# Designing an antibody Fv against an acyl-CoA thioesterase domain-containing protein from Henriciella sp.

Target sequence: MTKDAGLTDSLPDLQIKAPGDAVAKLPEGADESVLSALIIRAMQAHADSLAEARQARTVSVSLDMTGKPFAGGEVSLRSKVDRQTRTIIFMGGELCVQGDVIQKATAIFRLTEAG

Starting Fv, with VH and VL each numbered sequentially: VH: QVQLQQSGAELVKPGASVKLSCTPSGFKPKSIVIQWVKQRPEQGLEWIGRIYIQYNDEKYDPKFQGKATITADTSSNTAYLQLSSLTSEDTAVYYCASSDGKGYDDGDLGYWGQGTTVTVSS VL: DIEMTQSPSSLGVSVGEKVTMSCKSSQNLRNEYDGDIGLAWYQQKPGQSPKLLIYWADTRASGVPDRFTGTGSGTDFTLTISSVKAEDLAVYYCQQGFSGVLTFGAGTKLELK

In silico complex, binder last:
């Protein structure tokens, strides 16, 4: 059964090991847009784990490629809370392939009441 | 009730190390940030660093790098401050402090431990 | 690094007087994402742990009497005690938490004349 191409439909599965710690398998030939989608999803999952009864909504994301080459294989996604206020989470993230940092990210989330 | 319980007073010799503890109670068993603050006799407050217990993620004031080591045990929600190569300048009260996470920013310290006095005697 | 400068270093007062003390930061403490100002005030009485009085520059913490007022924005902040009581004799510290590291001012000691 063939599906229409959408970024979400073509993304590797993201396995959450713990808050701020996720992995995925990167297919051969994946480009930088796949990496960007993975780190954004990983940071969102981390922010969701902090939101409890609230909702973590993205305010901004900034992505920097390091310029290092990469190939398919296991991807490690790590994120940390840089600072948290009552309603704002500031988060940093890194995507690594085979020990090399390929992409760095920062994100800001707003915690809002659900509904 | 939210409380921060600190370990007891320490009398130590120069050159030794000491490890202080801070145990939150009444906080949710989640992302707890513990701030460590030094106060020498008759002096002001100095921020040493903080740790997000859940991530074991610490940050230090540069003045305390090499002097202080902040760690945590996530299973007991306990934060630790280790001070190494003690000198008379390390004689102080050491506080742990935290926000409640609901009504304040992480840096707005609504809860303080009772303080641990460390005395370095020659 | 954000520097915090408090003045005066000490202040003599009589019970019932209005008192003001200043705190200045080397940079703006307003968080552009939520509008909150990363400036807090603490009271420390002899032999006690510090106590949070004011957060967000002007918001009283729970249980703090309304004679304590924080004002200011940007880089210039003031703590005012409208009518000093004997129990207010303490050292007062301002603190920035804007940058994710904390910086305390040197303190203002409030003492009886």
């Amino acid at each position: 059964m063939t599906k229409d191409a959408g970024l979400t439909d073509s993304l590797p599965d993201l396995q959450i090991k713990a808050p701020g710690d996720a992995v995925a398998k990167l297919p051969e030939g994946a480009d930088e847009s796949v990496l960007s989608a993975l780190i954004i999803r990983a940071m969102q999952a981390h922010a969701d784990s902090l939101a409890e009864a609230r909702q973590a909504r993205t305010v901004s994301v900034s992505l920097d490629m390091t310029g290092k080459p990469f190939a398919g294989g296991e991807v490690s996604l790590r994120s940390k809370v840089d600072r948290q206020t009552r309603t704002i989470i500031f988060m940093g993230g890194e995507l690594c392939v085979q020990g090399d940092v390929i992409q760095k990210a920062t994100a800001i989330f707003r915690l809002t009441e659900a509904g | 009730q939210v409380q921060l319980q600190q370990s007891g007073a320490e009398l130590v010799k120069p050159g030794a190390s000491v490890k202080l503890s801070c145990t939150p109670s009444g906080f949710k068993p989640k992302s707890i940030v513990i701030q460590w603050v030094k106060q020498r006799p008759e002096q002001g407050l100095e921020w040493i660093g903080r740790i997000y217990i859940q991530y074991n993620d610490e940050k230090y004031d540069p003045k305390f790098q090499g002097k202080a080591t902040i760690t945590a045990d996530t299973s007991s929600n306990t934060a630790y401050l280790q001070l190494s190569s003690l000198t008379s300048e390390d004689t102080a009260v050491y506080y742990c402090a935290s926000s409640d996470g609901k009504g304040y920013d992480d840096g707005d310290l609504g809860y303080w431990g009772q303080g641990t006095t460390v005395t370095v005697s020659s | 690094d954000i520097e915090m400068t408090q003045s005066p270093s000490s202040l003599g007062v009589s019970v019932g007087e209005k008192v003001t003390m200043s705190c200045k930061s080397s940079q703006n403490l307003r968080n552009e994402y939520d509008g909150d100002i990363g400036l807090a005030w603490y009271q420390q009485k002899p032999g006690q742990s510090p106590k949070l009085l004011i957060y967000w520059a002007d918001t009283r913490a729970s249980g703090v009497p309304d004679r304590f007022t924080g004002t200011g924005s940007g880089t210039d902040f003031t703590l005012t005690i409208s009518s000093v009581k004997a129990e207010d004799l303490a050292v007062y510290y301002c603190q920035q938490g804007f940058s994710g590291v904390l910086t305390f001012g040197a303190g203002t000691k409030l003492e009886l004349k």

Every structure and binding outcome here is a prediction from modelled complexes, not a measurement.

## 1. VL positions 34, 98 and 100

We begin with VL D34→L, F98→Y and G100→K, and predicted affinity falls sharply. In the parent, VL D34 hydrogen-bonds to target T85, and the VL F98 backbone to target R83. Leucine cannot make the aspartate's bond, which may matter, but the variant has no reliable pose to inspect. We keep the parent.

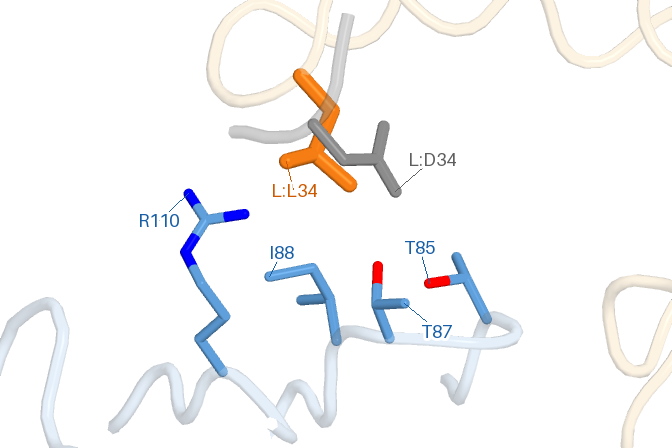
VL D34→L near target T85, T87, I88 and R110, with the old side chain gray, the new one orange and target residues blue. Throughout, dashed lines are the polar contacts of just the one model drawn; only those that persist from model to model count as bonds in the text.

## 2. VH positions 105 and 106, VL position 99

With VH D105→E, VH D106→R and VL S99→Y, the Fv comes out far behind in the prediction. The parent's CDR-H3 aspartates hydrogen-bond to the backbone of target Q84 and R86. Arginine brings positive charge toward target R83 and R86, a possible penalty, though no dependable pose emerges to confirm it. The parent stays.

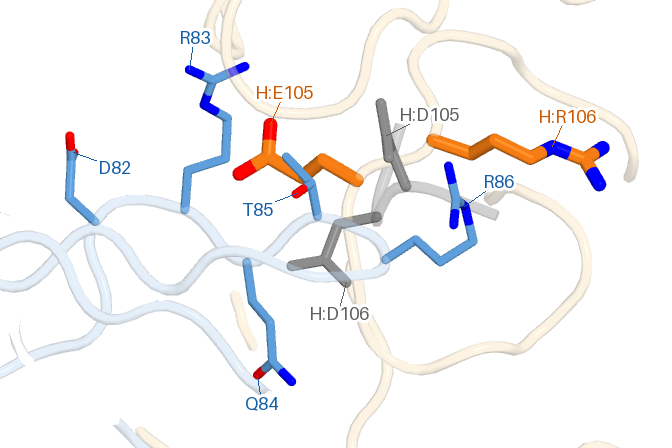
VH D105→E and D106→R beside target residues D82 through R86.

## 3. VH position 104, VL position 33

Now take VH Y104→F and VL Y33→S. The modelled interface deteriorates badly. VH Y104 only grazes target R86, whereas VL Y33, in CDR-L1, lies against hydrophobic target V59, I88, F90 and I108. Shrinking that ring to serine is the likelier cause, but the pose is too uncertain to say. We drop both changes.

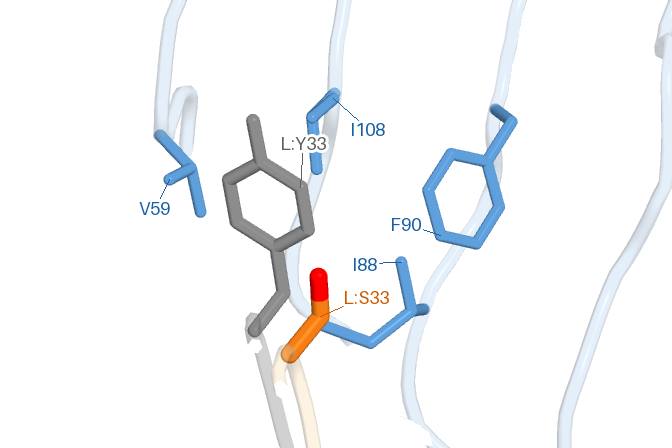
VL Y33→S with target V59, I88, F90 and I108.

## 4. VH positions 55 and 106, VL position 33

This variant combines VH Y55→M, VH D106→E and VL Y33→N, and predicted affinity holds about level. Methionine gives up a hydrogen bond to target H46 but reaches target L50. Glutamate preserves the bonds to target Q84. Asparagine retains only target I88 from the hydrophobic patch, plus the backbone bond to target R110. New bonds from VH K30 and K59 may compensate. We stay with the parent.

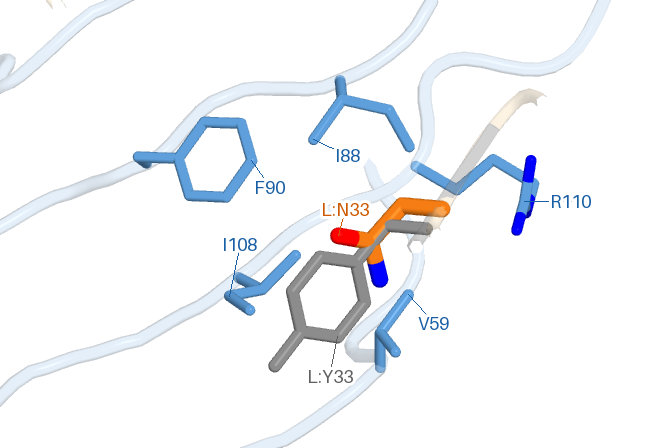
VL Y33→N with target V59, I88, F90, I108 and R110.

## 5. VH positions 29, 31 and 102

Next come VH P29→S, S31→N and K102→R. The Fv is predicted to bind much more tightly. In CDR-H1, proline had no stable contact, and serine now hydrogen-bonds to target E52. VH N31 goes from a glancing contact to bonds with target E52 and the backbone of target S49 and L50, as suits an amide that both donates and accepts. VH R102 merely brushes target R86, so CDR-H1 probably drives the gain. This is our new parent.

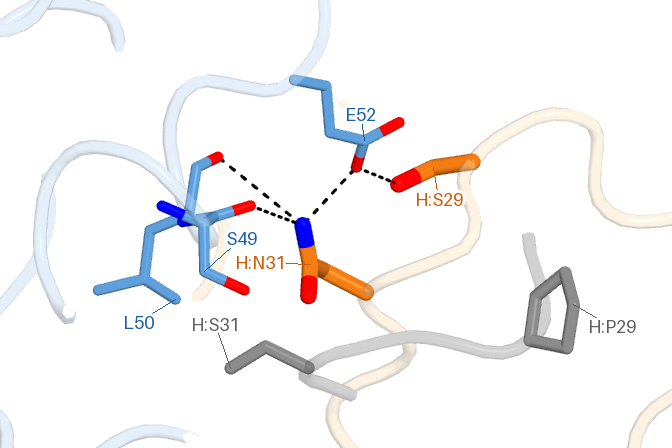
VH S31→N and P29→S with target S49, L50 and E52.

## 6. VH position 55, VL positions 99 and 100

Together, VH Y55→D, VL S99→E and VL G100→Y are computed to be unfavorable. The VH tyrosine rested on target P19, H46, S49 and L50, while aspartate hardly reaches the surface. VL Y100 gains contact with target D82, but CDR-H1 loses bonds to target E52 and L50. That indirect loss may matter more than the missing ring. The parent stands.

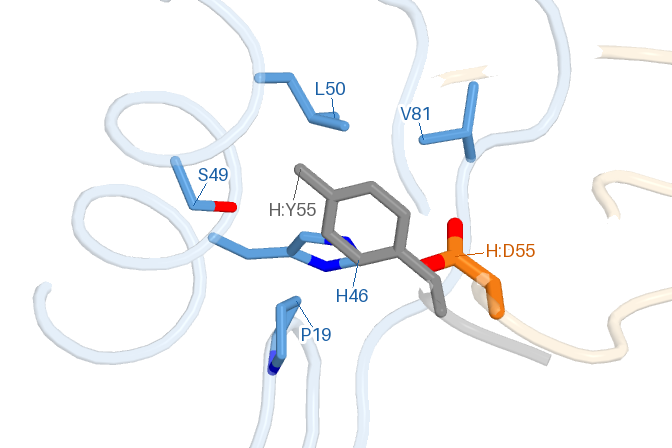
VH Y55→D with target P19, H46, S49, L50 and V81.

## 7. VH positions 29, 103 and 104

When we make VH S29→D, G103→S and Y104→S, predicted affinity falls. Aspartate replaces a hydrogen bond to target E52 with a nearby like charge, a plausible source of repulsion. VH position 104 also stops packing against target Q84. A backbone bond from VH S103 to target Q84 and a salt bridge from VH D108 to target R86 apparently cannot compensate. We discard the variant.

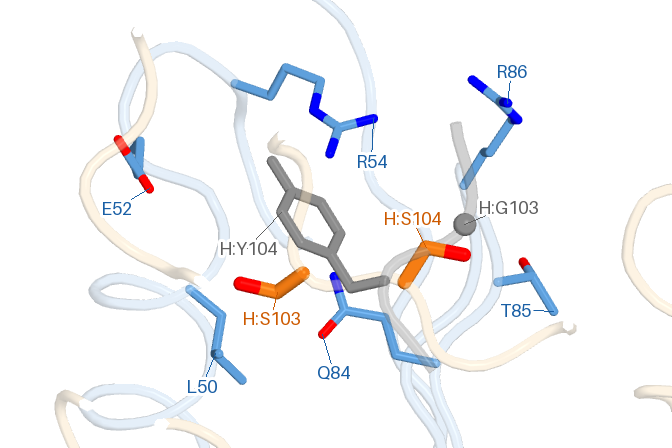
VH Y104→S and G103→S with target L50, E52, R54, Q84, T85 and R86.

## 8. VH positions 52 and 106, VL position 33

Here we have VH Y52→H, VH D106→G and VL Y33→R, predicted to bind far more weakly. Histidine loses the VH tyrosine's packing on target L50 and V81 and its bond to target Q84. Arginine covers only target I88 of the hydrophobic patch, and VH position 106 is marginal before and after. Variant 4 tolerated similar shrinkage at the patch, so the added charge or the loss of VH Y52 may be decisive. We keep the parent.

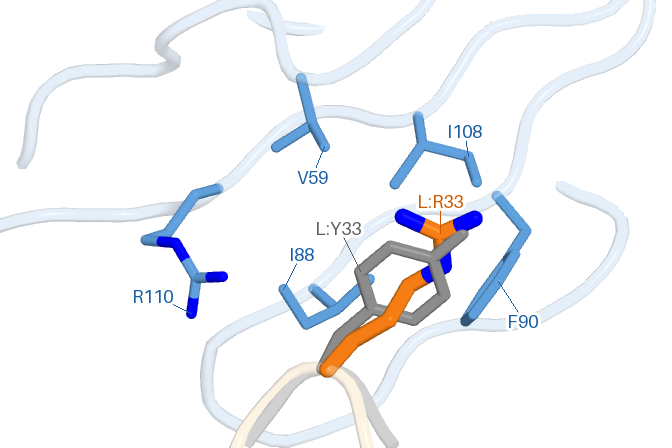
VL Y33→R with target V59, I88, F90, I108 and R110.

## 9. VH positions 31 and 57, VL position 97

The changes VH N31→E, VH D57→G and VL G97→L come out behind in the prediction. Glutamate still touches target L50 but loses asparagine's hydrogen bonds, plausibly because it is a poor partner for backbone carbonyls and acidic target E52. Glycine abandons target K80 and V81. A new backbone bond from VL L97 to target R83 seems too little in exchange, and the parent remains.

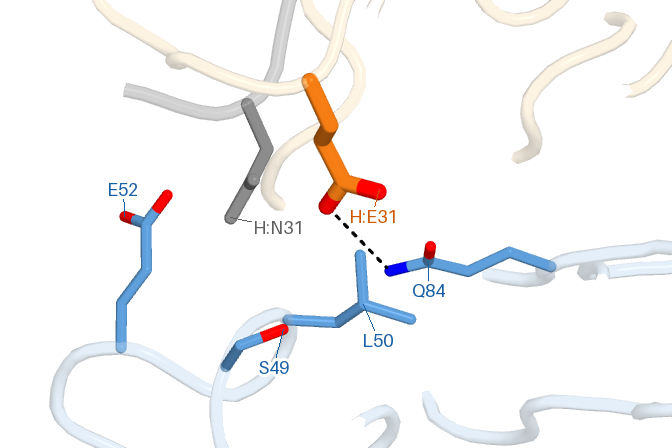
VH N31→E with target S49, L50, E52 and Q84.

## 10. VH positions 59, 102 and 104

With VH K59→L, R102→K and Y104→W, the modelled interface deteriorates. Leucine cannot reproduce lysine's bond to the target D82 backbone, and tryptophan, despite its size, loses tyrosine's packing on target Q84. VH position 102 stays peripheral. Either loss could explain the result, and we carry nothing forward.

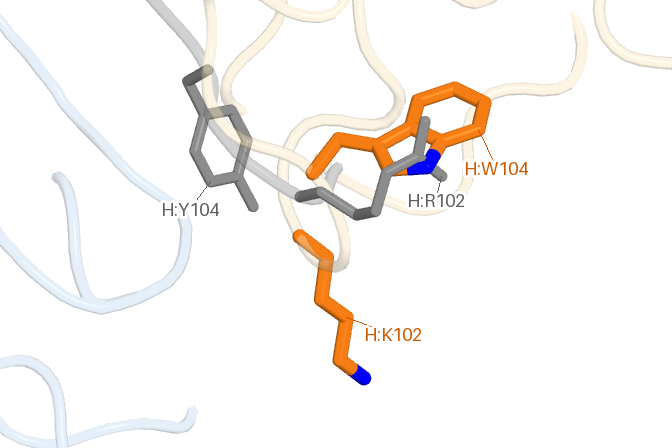
VH Y104→W and R102→K, with the old binder laid onto the new pose and no target residue close enough to draw.

## 11. VH positions 55 and 105

Consider VH Y55→S with VH D105→S. Predicted affinity rises. VH S55 keeps only target P19 from the tyrosine's broad footprint. VH S105 trades a backbone bond with target Q84 for packing on target T85, and VL N31 gains a bond to that threonine. The contacts do not readily explain the gain, though smaller side chains may let the loops settle. We adopt this as the parent.

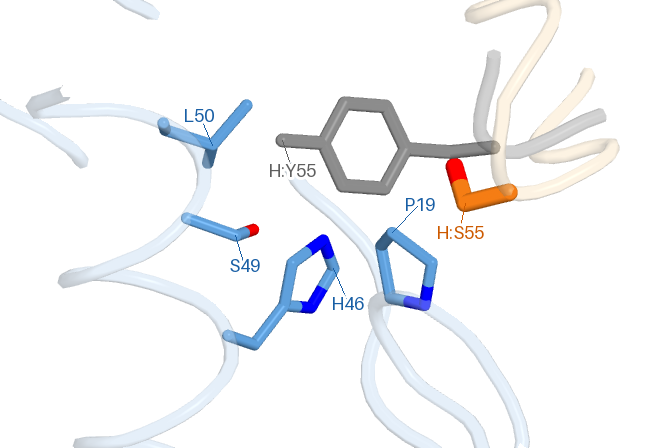
VH Y55→S with target P19, H46, S49 and L50.

## 12. VH positions 55 and 103

After VH S55→F and G103→K, the Fv is predicted to bind more weakly. Phenylalanine regains target H46 and L50, so wider coverage is no guarantee. Lysine adds little contact and brings positive charge near target R86. Meanwhile, VH R102 bridges to target E113 but approaches target R54, and VL N31 loses its bond to target T85. Repulsion may contribute. We retain the parent.

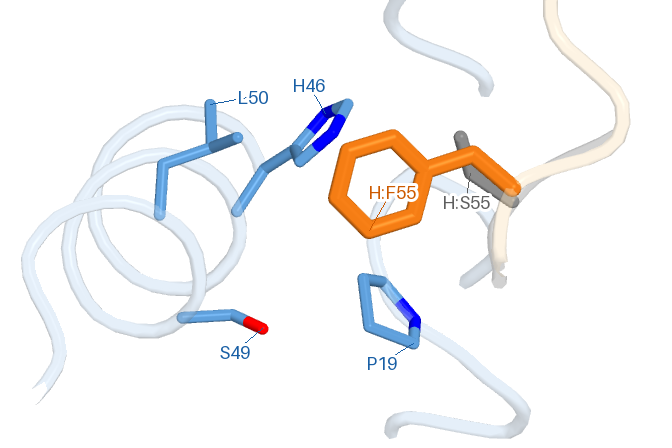
VH S55→F with target P19, H46, S49 and L50.

## 13. VH positions 54 and 101, VL position 31

Now we try VH Q54→R, VH G101→L and VL N31→E, and the modelled interface improves. VH R54 packs against target P19, which glutamine only skimmed. VH position 101, previously out of contact, makes a backbone bond to target R54. VL E31 exchanges the bond to target T85 for a salt bridge with target R83 and packing on target F90. Each could help, and all three enter the new parent.

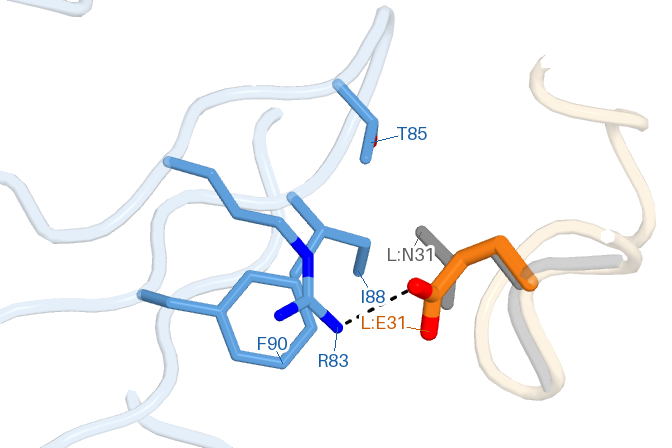
VL N31→E with target R83, T85, I88 and F90.

## 14. VH positions 30 and 57, VL position 33

The combination of VH K30→H, VH D57→K and VL Y33→I is computed to be strongly unfavorable. Isoleucine, though hydrophobic, misses target V59 and F90. VH K57 trades a bond to the target V81 backbone for a salt bridge with target D82. The pose shifts, and VH S29 and H30 lack their former bonds to target E52. The damage looks distributed, and the parent stays.

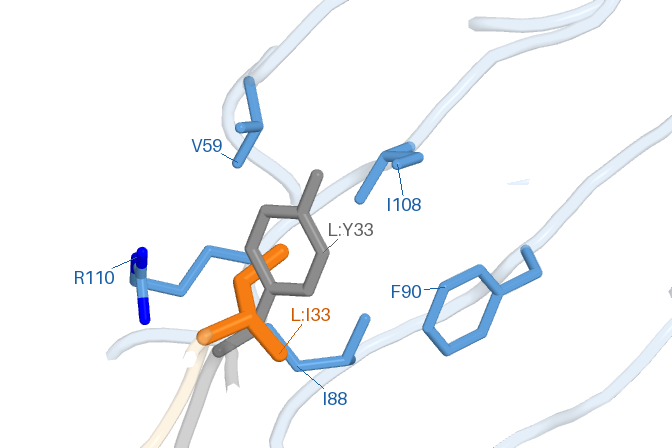
VL Y33→I with target V59, I88, F90, I108 and R110.

## 15. VH positions 54, 101 and 102

With VH R54→G, L101→P and R102→E, predicted affinity falls. Glycine largely lets go of target P19. Proline, which has no backbone NH and restricts loop shape, loses the bond to target R54, and glutamate finds no stable partner. Undoing contacts gained in variant 13 probably accounts for the decline, so we keep the parent.

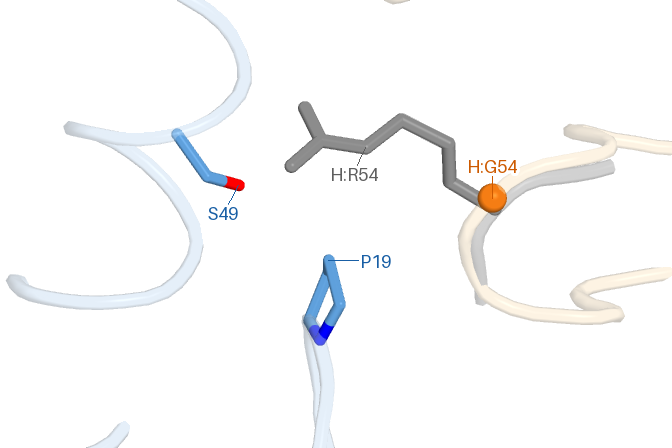
VH R54→G with target P19 and S49.

## What this target wants

The best design is variant 13, which also carries the changes from variants 5 and 11. It comes out far ahead of the start in the prediction, with a confidently modelled interface.

Final sequence: VH: QVQLQQSGAELVKPGASVKLSCTPSGFKSKNIVIQWVKQRPEQGLEWIGRIYIRSNDEKYDPKFQGKATITADTSSNTAYLQLSSLTSEDTAVYYCASSDLRGYSDGDLGYWGQGTTVTVSS VL: DIEMTQSPSSLGVSVGEKVTMSCKSSQNLREEYDGDIGLAWYQQKPGQSPKLLIYWADTRASGVPDRFTGTGSGTDFTLTISSVKAEDLAVYYCQQGFSGVLTFGAGTKLELK

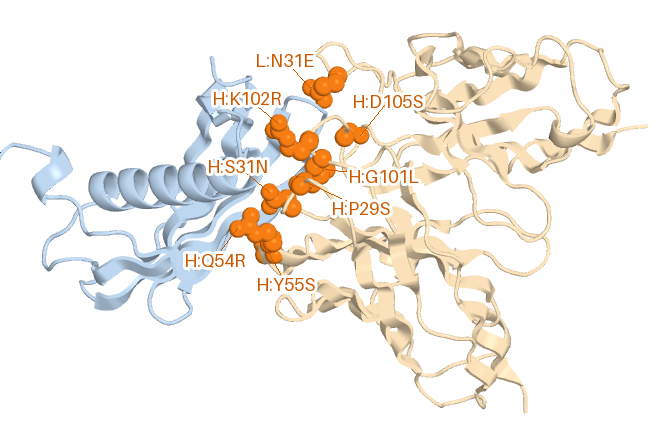
The whole final complex, with the target pale blue, the binder pale orange and side chains that differ from the start as orange spheres.

Because changes came in groups, lessons about single positions are inferences. The predictions favor neutral hydrogen-bonding side chains at VH S29 and N31, facing target E52 and the neighboring backbone. They favor acids toward the target's basic residues: VL E31 at R83, VL D36 at R86 and VH D57 at K80. VH K59 supplies the opposite charge for target D82, while VH D106 and VL D34 bond to the target's Q84–T87 stretch.

For packing, they favor tyrosine at VL 33 over target V59, I88, F90 and I108, although asparagine is tolerated in one combination. VH Y52 covers target L50 and V81, and long VH R54 meets target P19, alongside small, neutral VH S55.

The predictions argue against acids facing target E52, added positive charge near target R86, proline at VH 101, and bulk added merely to touch more surface.